# Reading a minibinder's interface with a streptococcal helix-turn-helix protein

The target is a helix-turn-helix domain protein from Streptococcus, possibly just one domain of it: MENQNNYFASNLKFLRQKYQMEQIDLANRLGRKSSSSVSEWERGKYTPKAGVLNDISRIFNVSLSELMTKDLSDTSSPPTETPQFRAIQRKAKILSVTDQERLLQIMDLTFQDVLNGGGDDDHDF

The starting minibinder has 65 residues: SEEYERFAQFLERLTIYRKAALQVKRQREEKGEEIDEEDDDGLTPEENYRELMRLFIAEYIASLQ

A model of the two together, with the target as the first chain:
Amino acid sequence: MENQNNYFASNLKFLRQKYQMEQIDLANRLGRKSSSSVSEWERGKYTPKAGVLNDISRIFNVSLSELMTKDLSDTSSPPTETPQFRAIQRKAKILSVTDQERLLQIMDLTFQDVLNGGGDDDHDF
Amino acid sequence: SEEYERFAQFLERLTIYRKAALQVKRQREEKGEEIDEEDDDGLTPEENYRELMRLFIAEYIASLQ
Repeated sequence: MENQNNYFASNLKFLRQKYQMEQIDLANRLGRKSSSSVSEWERGKYTPKAGVLNDISRIFNVSLSELMTKDLSDTSSPPTETPQFRAIQRKAKILSVTDQERLLQIMDLTFQDVLNGGGDDDHDF
Repeated sequence: SEEYERFAQFLERLTIYRKAALQVKRQREEKGEEIDEEDDDGLTPEENYRELMRLFIAEYIASLQ
């Protein structure tokens, strides 16, 4: 039987792994001392209440309604933005132009192979 | 036509979301009110369902800006 229009459990695991968080890291961000609730949520044992769901949607910067009802791992929709990319955009918007330029320089230095390697591949040996 | 399509998509999303919110209500009624004591907001399963529906509407209204 098609038993669920509630994708929260699988989405939670997907988002946590995409953000490279352990279950205890997420629990601590929610003000909890143990990861047991996060483990139960990811196993589909029960769904947390609306306040916690809203907090989770804010932590991962996703729509609460999509967190509940859309398979967020599904790439068949137009690939737009990861949660990490949206968080980067939001933080970058509050920086001055000068600080944005500094950020770009840091990114170029840190991720040189990914960002600058498209035209010159001599370093890939 | 875009207005009708956007509103039709909203209604479709609302229907799906409501079904998910009702599943949450049923889960919490079946497992009792003390499943997760750290999630202590004092809301009954029915009140929690209404809060979930209110949050959905709030998100939609915010998206219309």

The binder's first helix runs past target Thr69, Asn6, Thr47 and Tyr46. An acidic loop then meets target Arg32, Tyr46 and Lys49, and the second helix lies against target Ala50 and Ser63 to Ser65. All structures and binding outcomes here are computed predictions, with no assay behind them.

Each design is made from, and compared with, the best so far, called the reference. Swaps always name binder positions.

## The first helix and the loop's end

Q: Binder Ile16 rests against target Thr69. What does I16K do?

A: The design underperforms in silico. Lys16 still touches target Thr69, but the binder's Asp39 and Leu43 lose their hydrogen bonds with target Lys49. The local contact does not explain this.

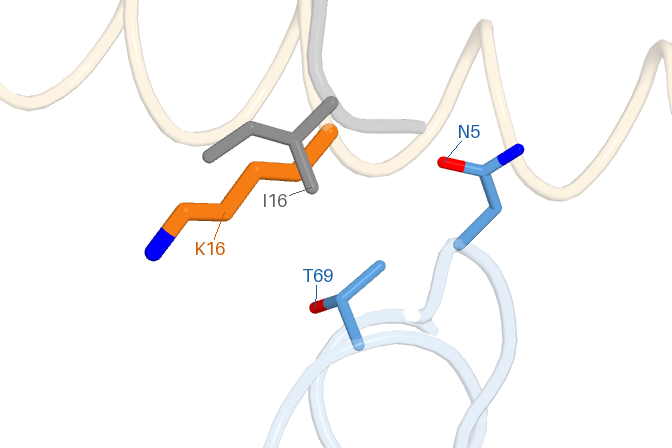
I16K near target Asn5 and Thr69, with the old side chain gray, the new one orange and target residues blue. The close-ups each come from a single predicted structure, whose polar contacts are dashed; the description keeps to bonds found in a majority of the models.

Q: The backbone of loop residue Leu43 hydrogen-bonds to target Lys49. How does L43F fare?

A: The predicted effect is strongly negative. Phe43 makes no lasting target contact, and nearby loop contacts rearrange. Leucine may help shape the loop so that its backbone faces the target.

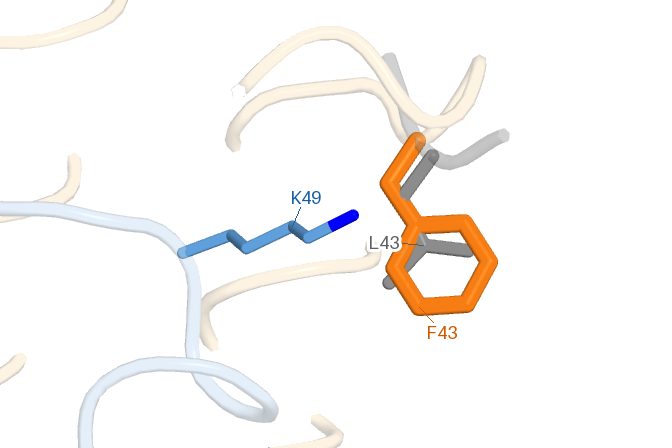
L43F beside target Lys49.

## Across both helices

Q: Binder Tyr17 covers target Ser65, Met68 and Thr69, while second-helix Glu51 and Leu52 touch target Ala50. What follows from Y17S, E51K and L52M?

A: A much weaker binder is expected, and it cannot be placed reliably on the target. Losing the broad aromatic ring is a plausible cause, but the three swaps cannot be separated.

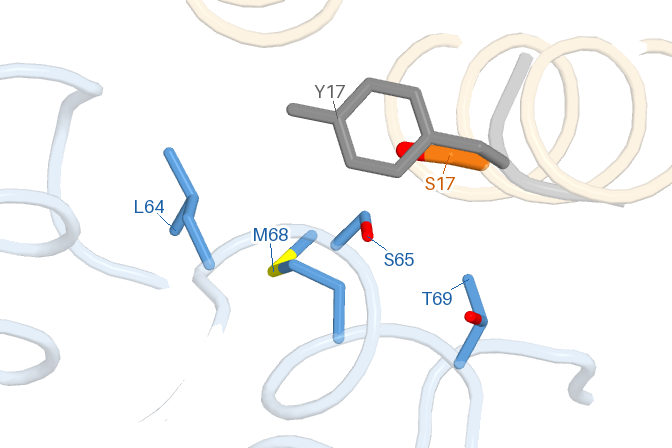
Y17S, overlaid on the reference pose, with target Leu64, Ser65, Met68 and Thr69.

Q: Binder Arg6 has no stable contact, Tyr17 covers the patch just described, and Asp39 touches target Lys49 and hydrogen-bonds to its backbone. What about R6E, Y17I and D39E?

A: This design underperforms in silico. Glu6 stays unengaged, and Ile17 reaches only target Ser65. Glu39 gains a salt bridge to target Arg32 and still touches Lys49, but loses the backbone bond. Either thinner packing or the altered loop could be responsible.

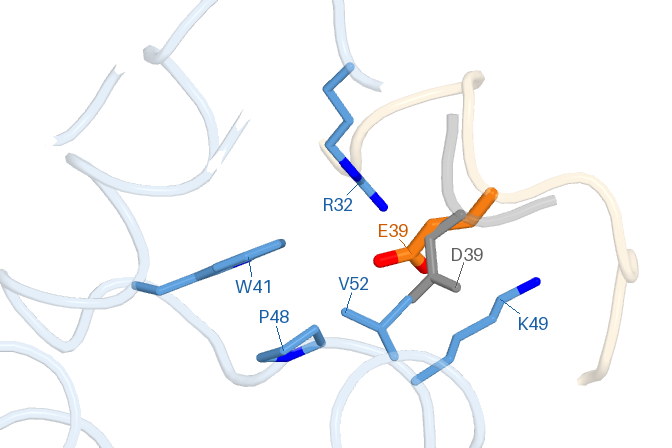
D39E among target Arg32, Trp41, Pro48, Lys49 and Val52.

Q: What if Tyr17, on target Ser65, Met68 and Thr69, changes alone through Y17P?

A: The predicted effect is strongly negative, with no dependable placement of the binder. Proline removes the ring and lacks the backbone hydrogen a helix needs, so both packing and fold may suffer.

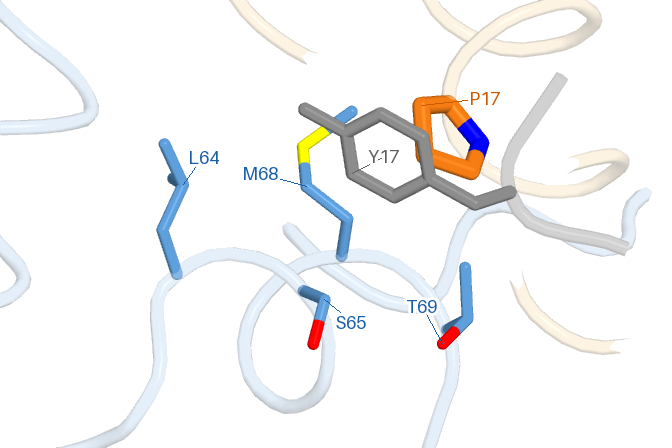
Y17P, overlaid on the reference pose, with target Leu64, Ser65, Met68 and Thr69.

Q: Its neighbor Arg18 makes no lasting target contact. What does R18Y do?

A: The design underperforms badly in silico, and its position on the target is uncertain. Interface contacts offer no explanation, though arginine might support the binder's own fold.

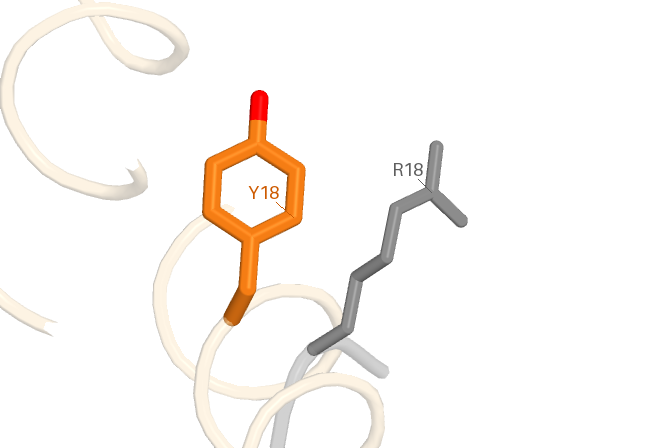
R18Y, overlaid on the reference pose, with no target residue close enough to draw.

Q: Second-helix Leu52 sits against target Ala50. How does L52R compare?

A: It is expected to be a far weaker binder, and no reliable complex emerges. This spot probably suits a compact nonpolar side chain, whereas arginine is long and costly to shield from water.

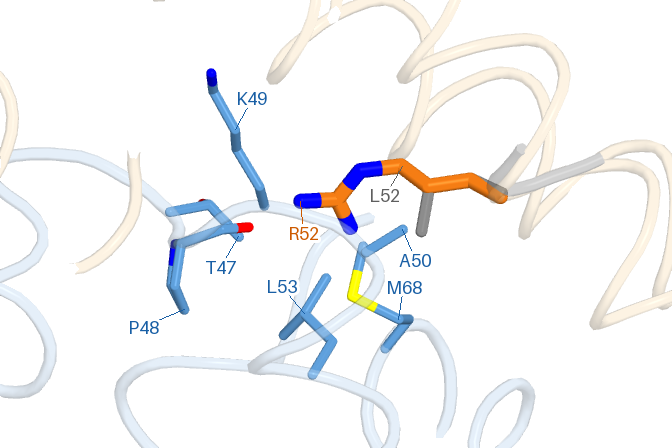
L52R, overlaid on the reference pose, with target Thr47, Pro48, Lys49, Ala50, Leu53 and Met68.

## Around target Tyr46 to Lys49

Q: The reference is still the starting design. Its Arg13 hydrogen-bonds to target Thr69, Arg28 bonds to the target Thr47 backbone and touches Lys49, and Lys31 leans on target Tyr46. What do R13Q, R28Y and K31A do?

A: The design outperforms in silico and becomes the reference, carrying all three swaps forward. Gln13 only grazes target Thr69, and Ala31 has no lasting contact. Tyr28 keeps the backbone bond and the packing without putting a positive charge beside target Lys49. Relieved repulsion is a plausible reason, although no swap is tested alone.

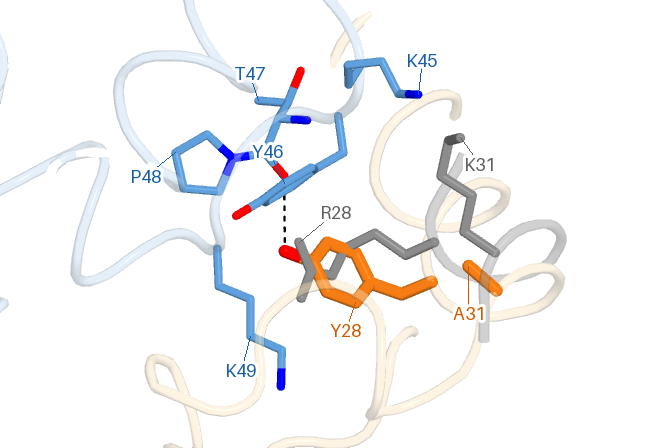
R28Y and K31A with target Lys45, Tyr46, Thr47, Pro48 and Lys49.

Q: Binder Gln23 has no stable contact. Gln27 touches target Tyr46 and Thr47, bonding to the latter's backbone, while Glu59 hydrogen-bonds to target Ser63, Ser65 and the Leu64 backbone. What comes of Q23N, Q27L and E59K?

A: The predicted effect is strongly negative. Asn23 meets target Asn6, but Leu27 and Lys59 merely brush the target, and binder Asp36 loses its contacts. Missing hydrogen bonds on either helix may be the cause.

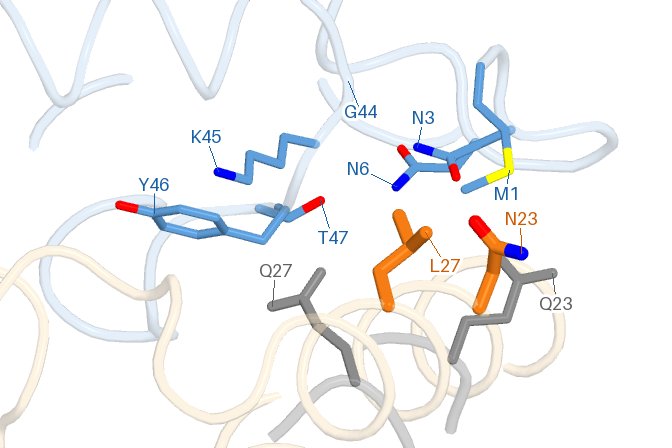
Q27L and Q23N with target Met1, Asn3, Asn6, Gly44, Lys45, Tyr46 and Thr47.

Q: In this reference, Leu43 only skims target Lys49. What does L43A change?

A: A weaker binder is expected. Ala43 touches just as lightly, while binder Asp36 loses its salt bridge to target Arg32 and its hydrogen bond to Tyr46. As with phenylalanine, the cost may lie in loop shape.

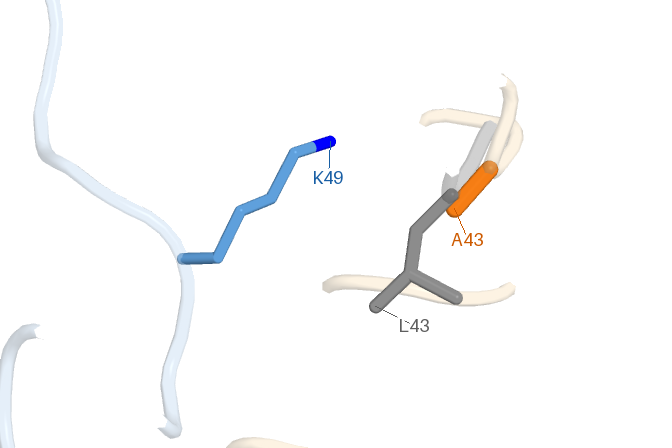
L43A beside target Lys49, with the old binder overlaid on the new pose.

Q: Binder Gln27 holds target Tyr46 and Thr47, Asp36 engages target Arg32 and Tyr46, and Asp41 pairs with target Lys49. How do Q27F, D36A and D41Y fare?

A: The design underperforms by a wide margin in silico, and the binder shifts. Phe27 keeps only target Tyr46, which Ala36 hardly reaches. Tyr41 touches target Gly51 and hydrogen-bonds to target Asp55. These additions apparently cannot replace the lost salt bridges and backbone bonds.

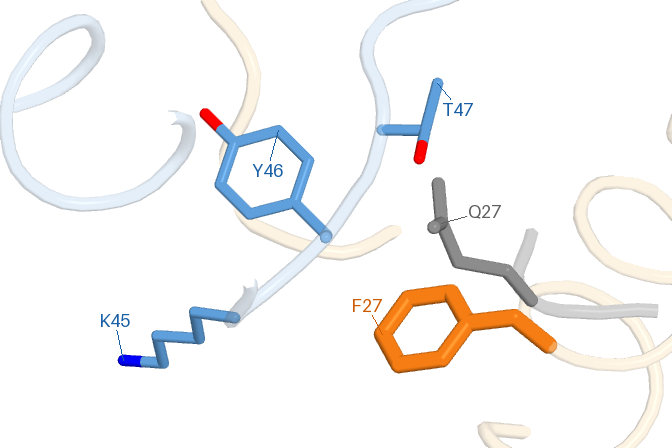
Q27F with target Lys45, Tyr46 and Thr47.

## Beside target Thr69

Q: Ile16 still rests on target Thr69. What does I16K do alongside the binder's Gln13, Tyr28 and Ala31?

A: The predicted effect is positive, and Lys16 joins the reference. It keeps the same contact, while Tyr17 gains target Leu64 and Ala20 regains target Asn6. The contacts do not clearly explain the reversal. Perhaps lysine is easier to accommodate without the positive Arg13 one helical turn away.

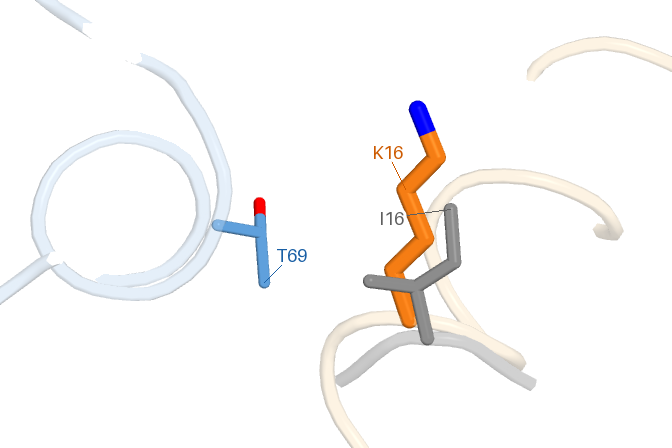
I16K beside target Thr69.

## The acidic loop and flanking helices

Q: Loop residue Asp39 touches target Lys49 and Val52 and bonds to the Lys49 backbone. What happens with D39L?

A: A much weaker binder is expected. Leu39 holds no stable contact, and the binder moves on the target. Leucine's side chain cannot hydrogen-bond, and glutamate also lost this bond, so both polarity and length probably matter.

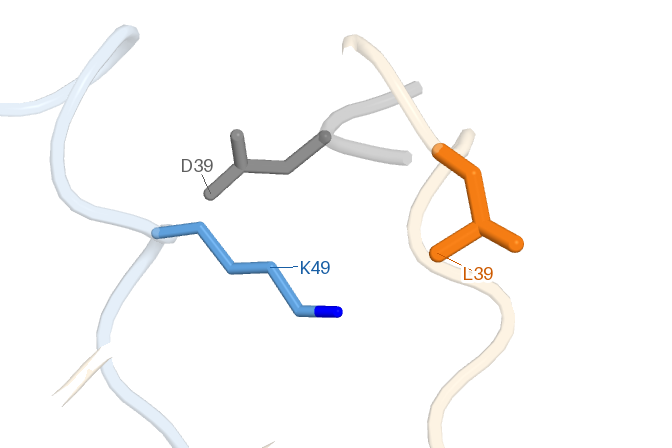
D39L beside target Lys49, with the old binder overlaid on the new pose.

Q: Binder Glu38 lies against target Arg32 and forms a salt bridge with it. What about E38D?

A: The predicted effect is neutral, so the reference stays. The shorter Asp38 keeps the packing without the bridge, which may be dispensable because binder Asp36 also pairs with that arginine.

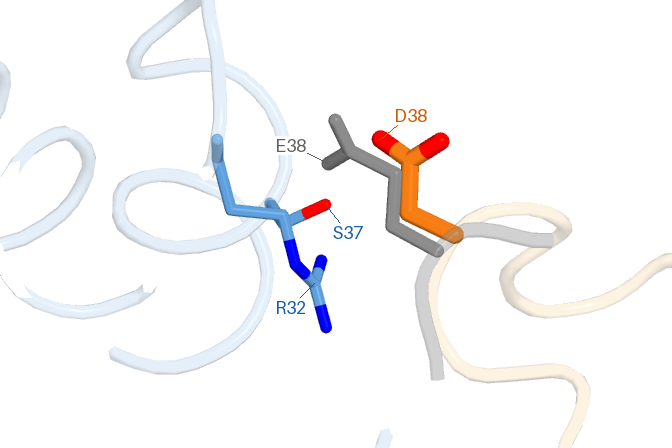
E38D with target Arg32 and Ser37.

Q: First-helix Gln27 touches target Tyr46 and bonds to the Thr47 backbone. How does Q27M fare alone?

A: It underperforms sharply in silico. Met27 still meets target Tyr46, but the hydrogen bond disappears and the binder repositions. Methionine is close to glutamine in size, which points to the polar amide, also absent from leucine and phenylalanine.

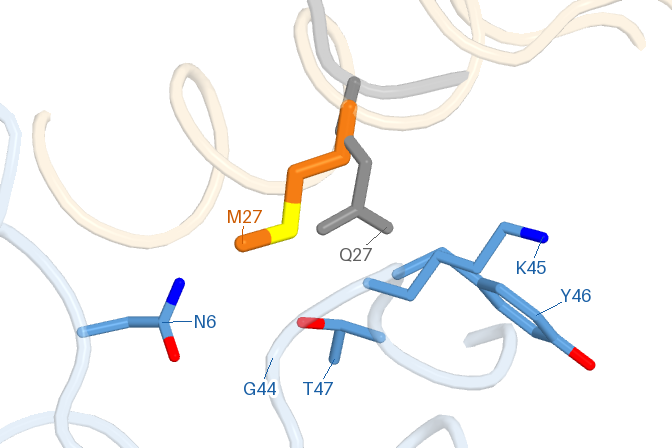
Q27M with target Asn6, Gly44, Lys45, Tyr46 and Thr47, with the old binder overlaid on the new pose.

Q: The binder's Gln9 and Ser63, one on each helix, lack stable contacts, while Glu38 pairs with target Arg32. What do Q9K, E38D and S63E do?

A: The design roughly matches the reference in silico and is not kept. Lys9 grazes target Thr80, Asp38 touches target Arg32 without a bridge, and Glu63 stays unengaged. Little of importance appears to change.

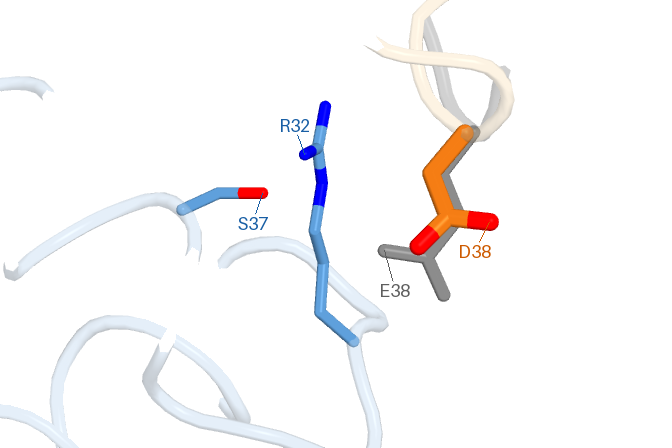
E38D near target Arg32 and Ser37.

## What the target wants

The best design carries R13Q, I16K, R28Y and K31A, has a confidently modelled interface, and is expected to bind more strongly than the start: SEEYERFAQFLEQLTKYRKAALQVKRQYEEAGEEIDEEDDDGLTPEENYRELMRLFIAEYIASLQ

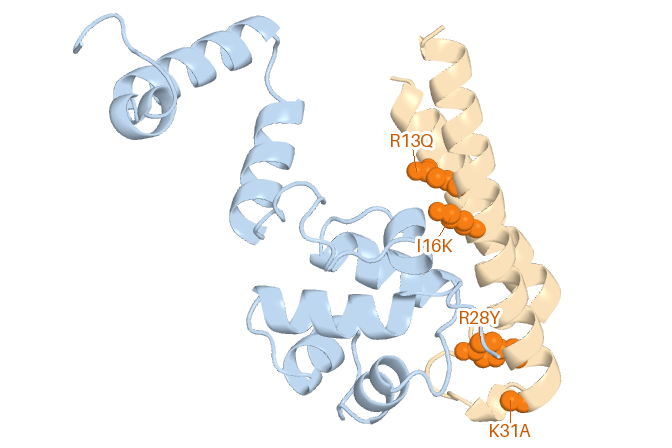
The final complex, with the target pale blue, the binder pale orange and side chains that differ from the start as orange spheres.

The predictions favor polar side chains that hydrogen-bond to the target's loop backbone: Gln27 to target Thr47, and Asp39 to target Lys49. A nonpolar swap at either position is enough for a large predicted loss. They also favor a broad ring at binder position 17, over target Leu64, Ser65, Met68 and Thr69, along with leucine at 52 against target Ala50 and leucine at 43 in the loop.

Combined swaps suggest, less firmly, keeping the binder's acidic Asp36, Asp41 and Glu59, and placing uncharged Tyr28 beside target Lys49. Binder position 38 accepts either acid, while Lys16 is favored only in the company of the other retained swaps.

The predictions argue against proline at 17, arginine at 52, and treating residues such as binder Arg18 as free to change simply because they have no lasting contact with the target.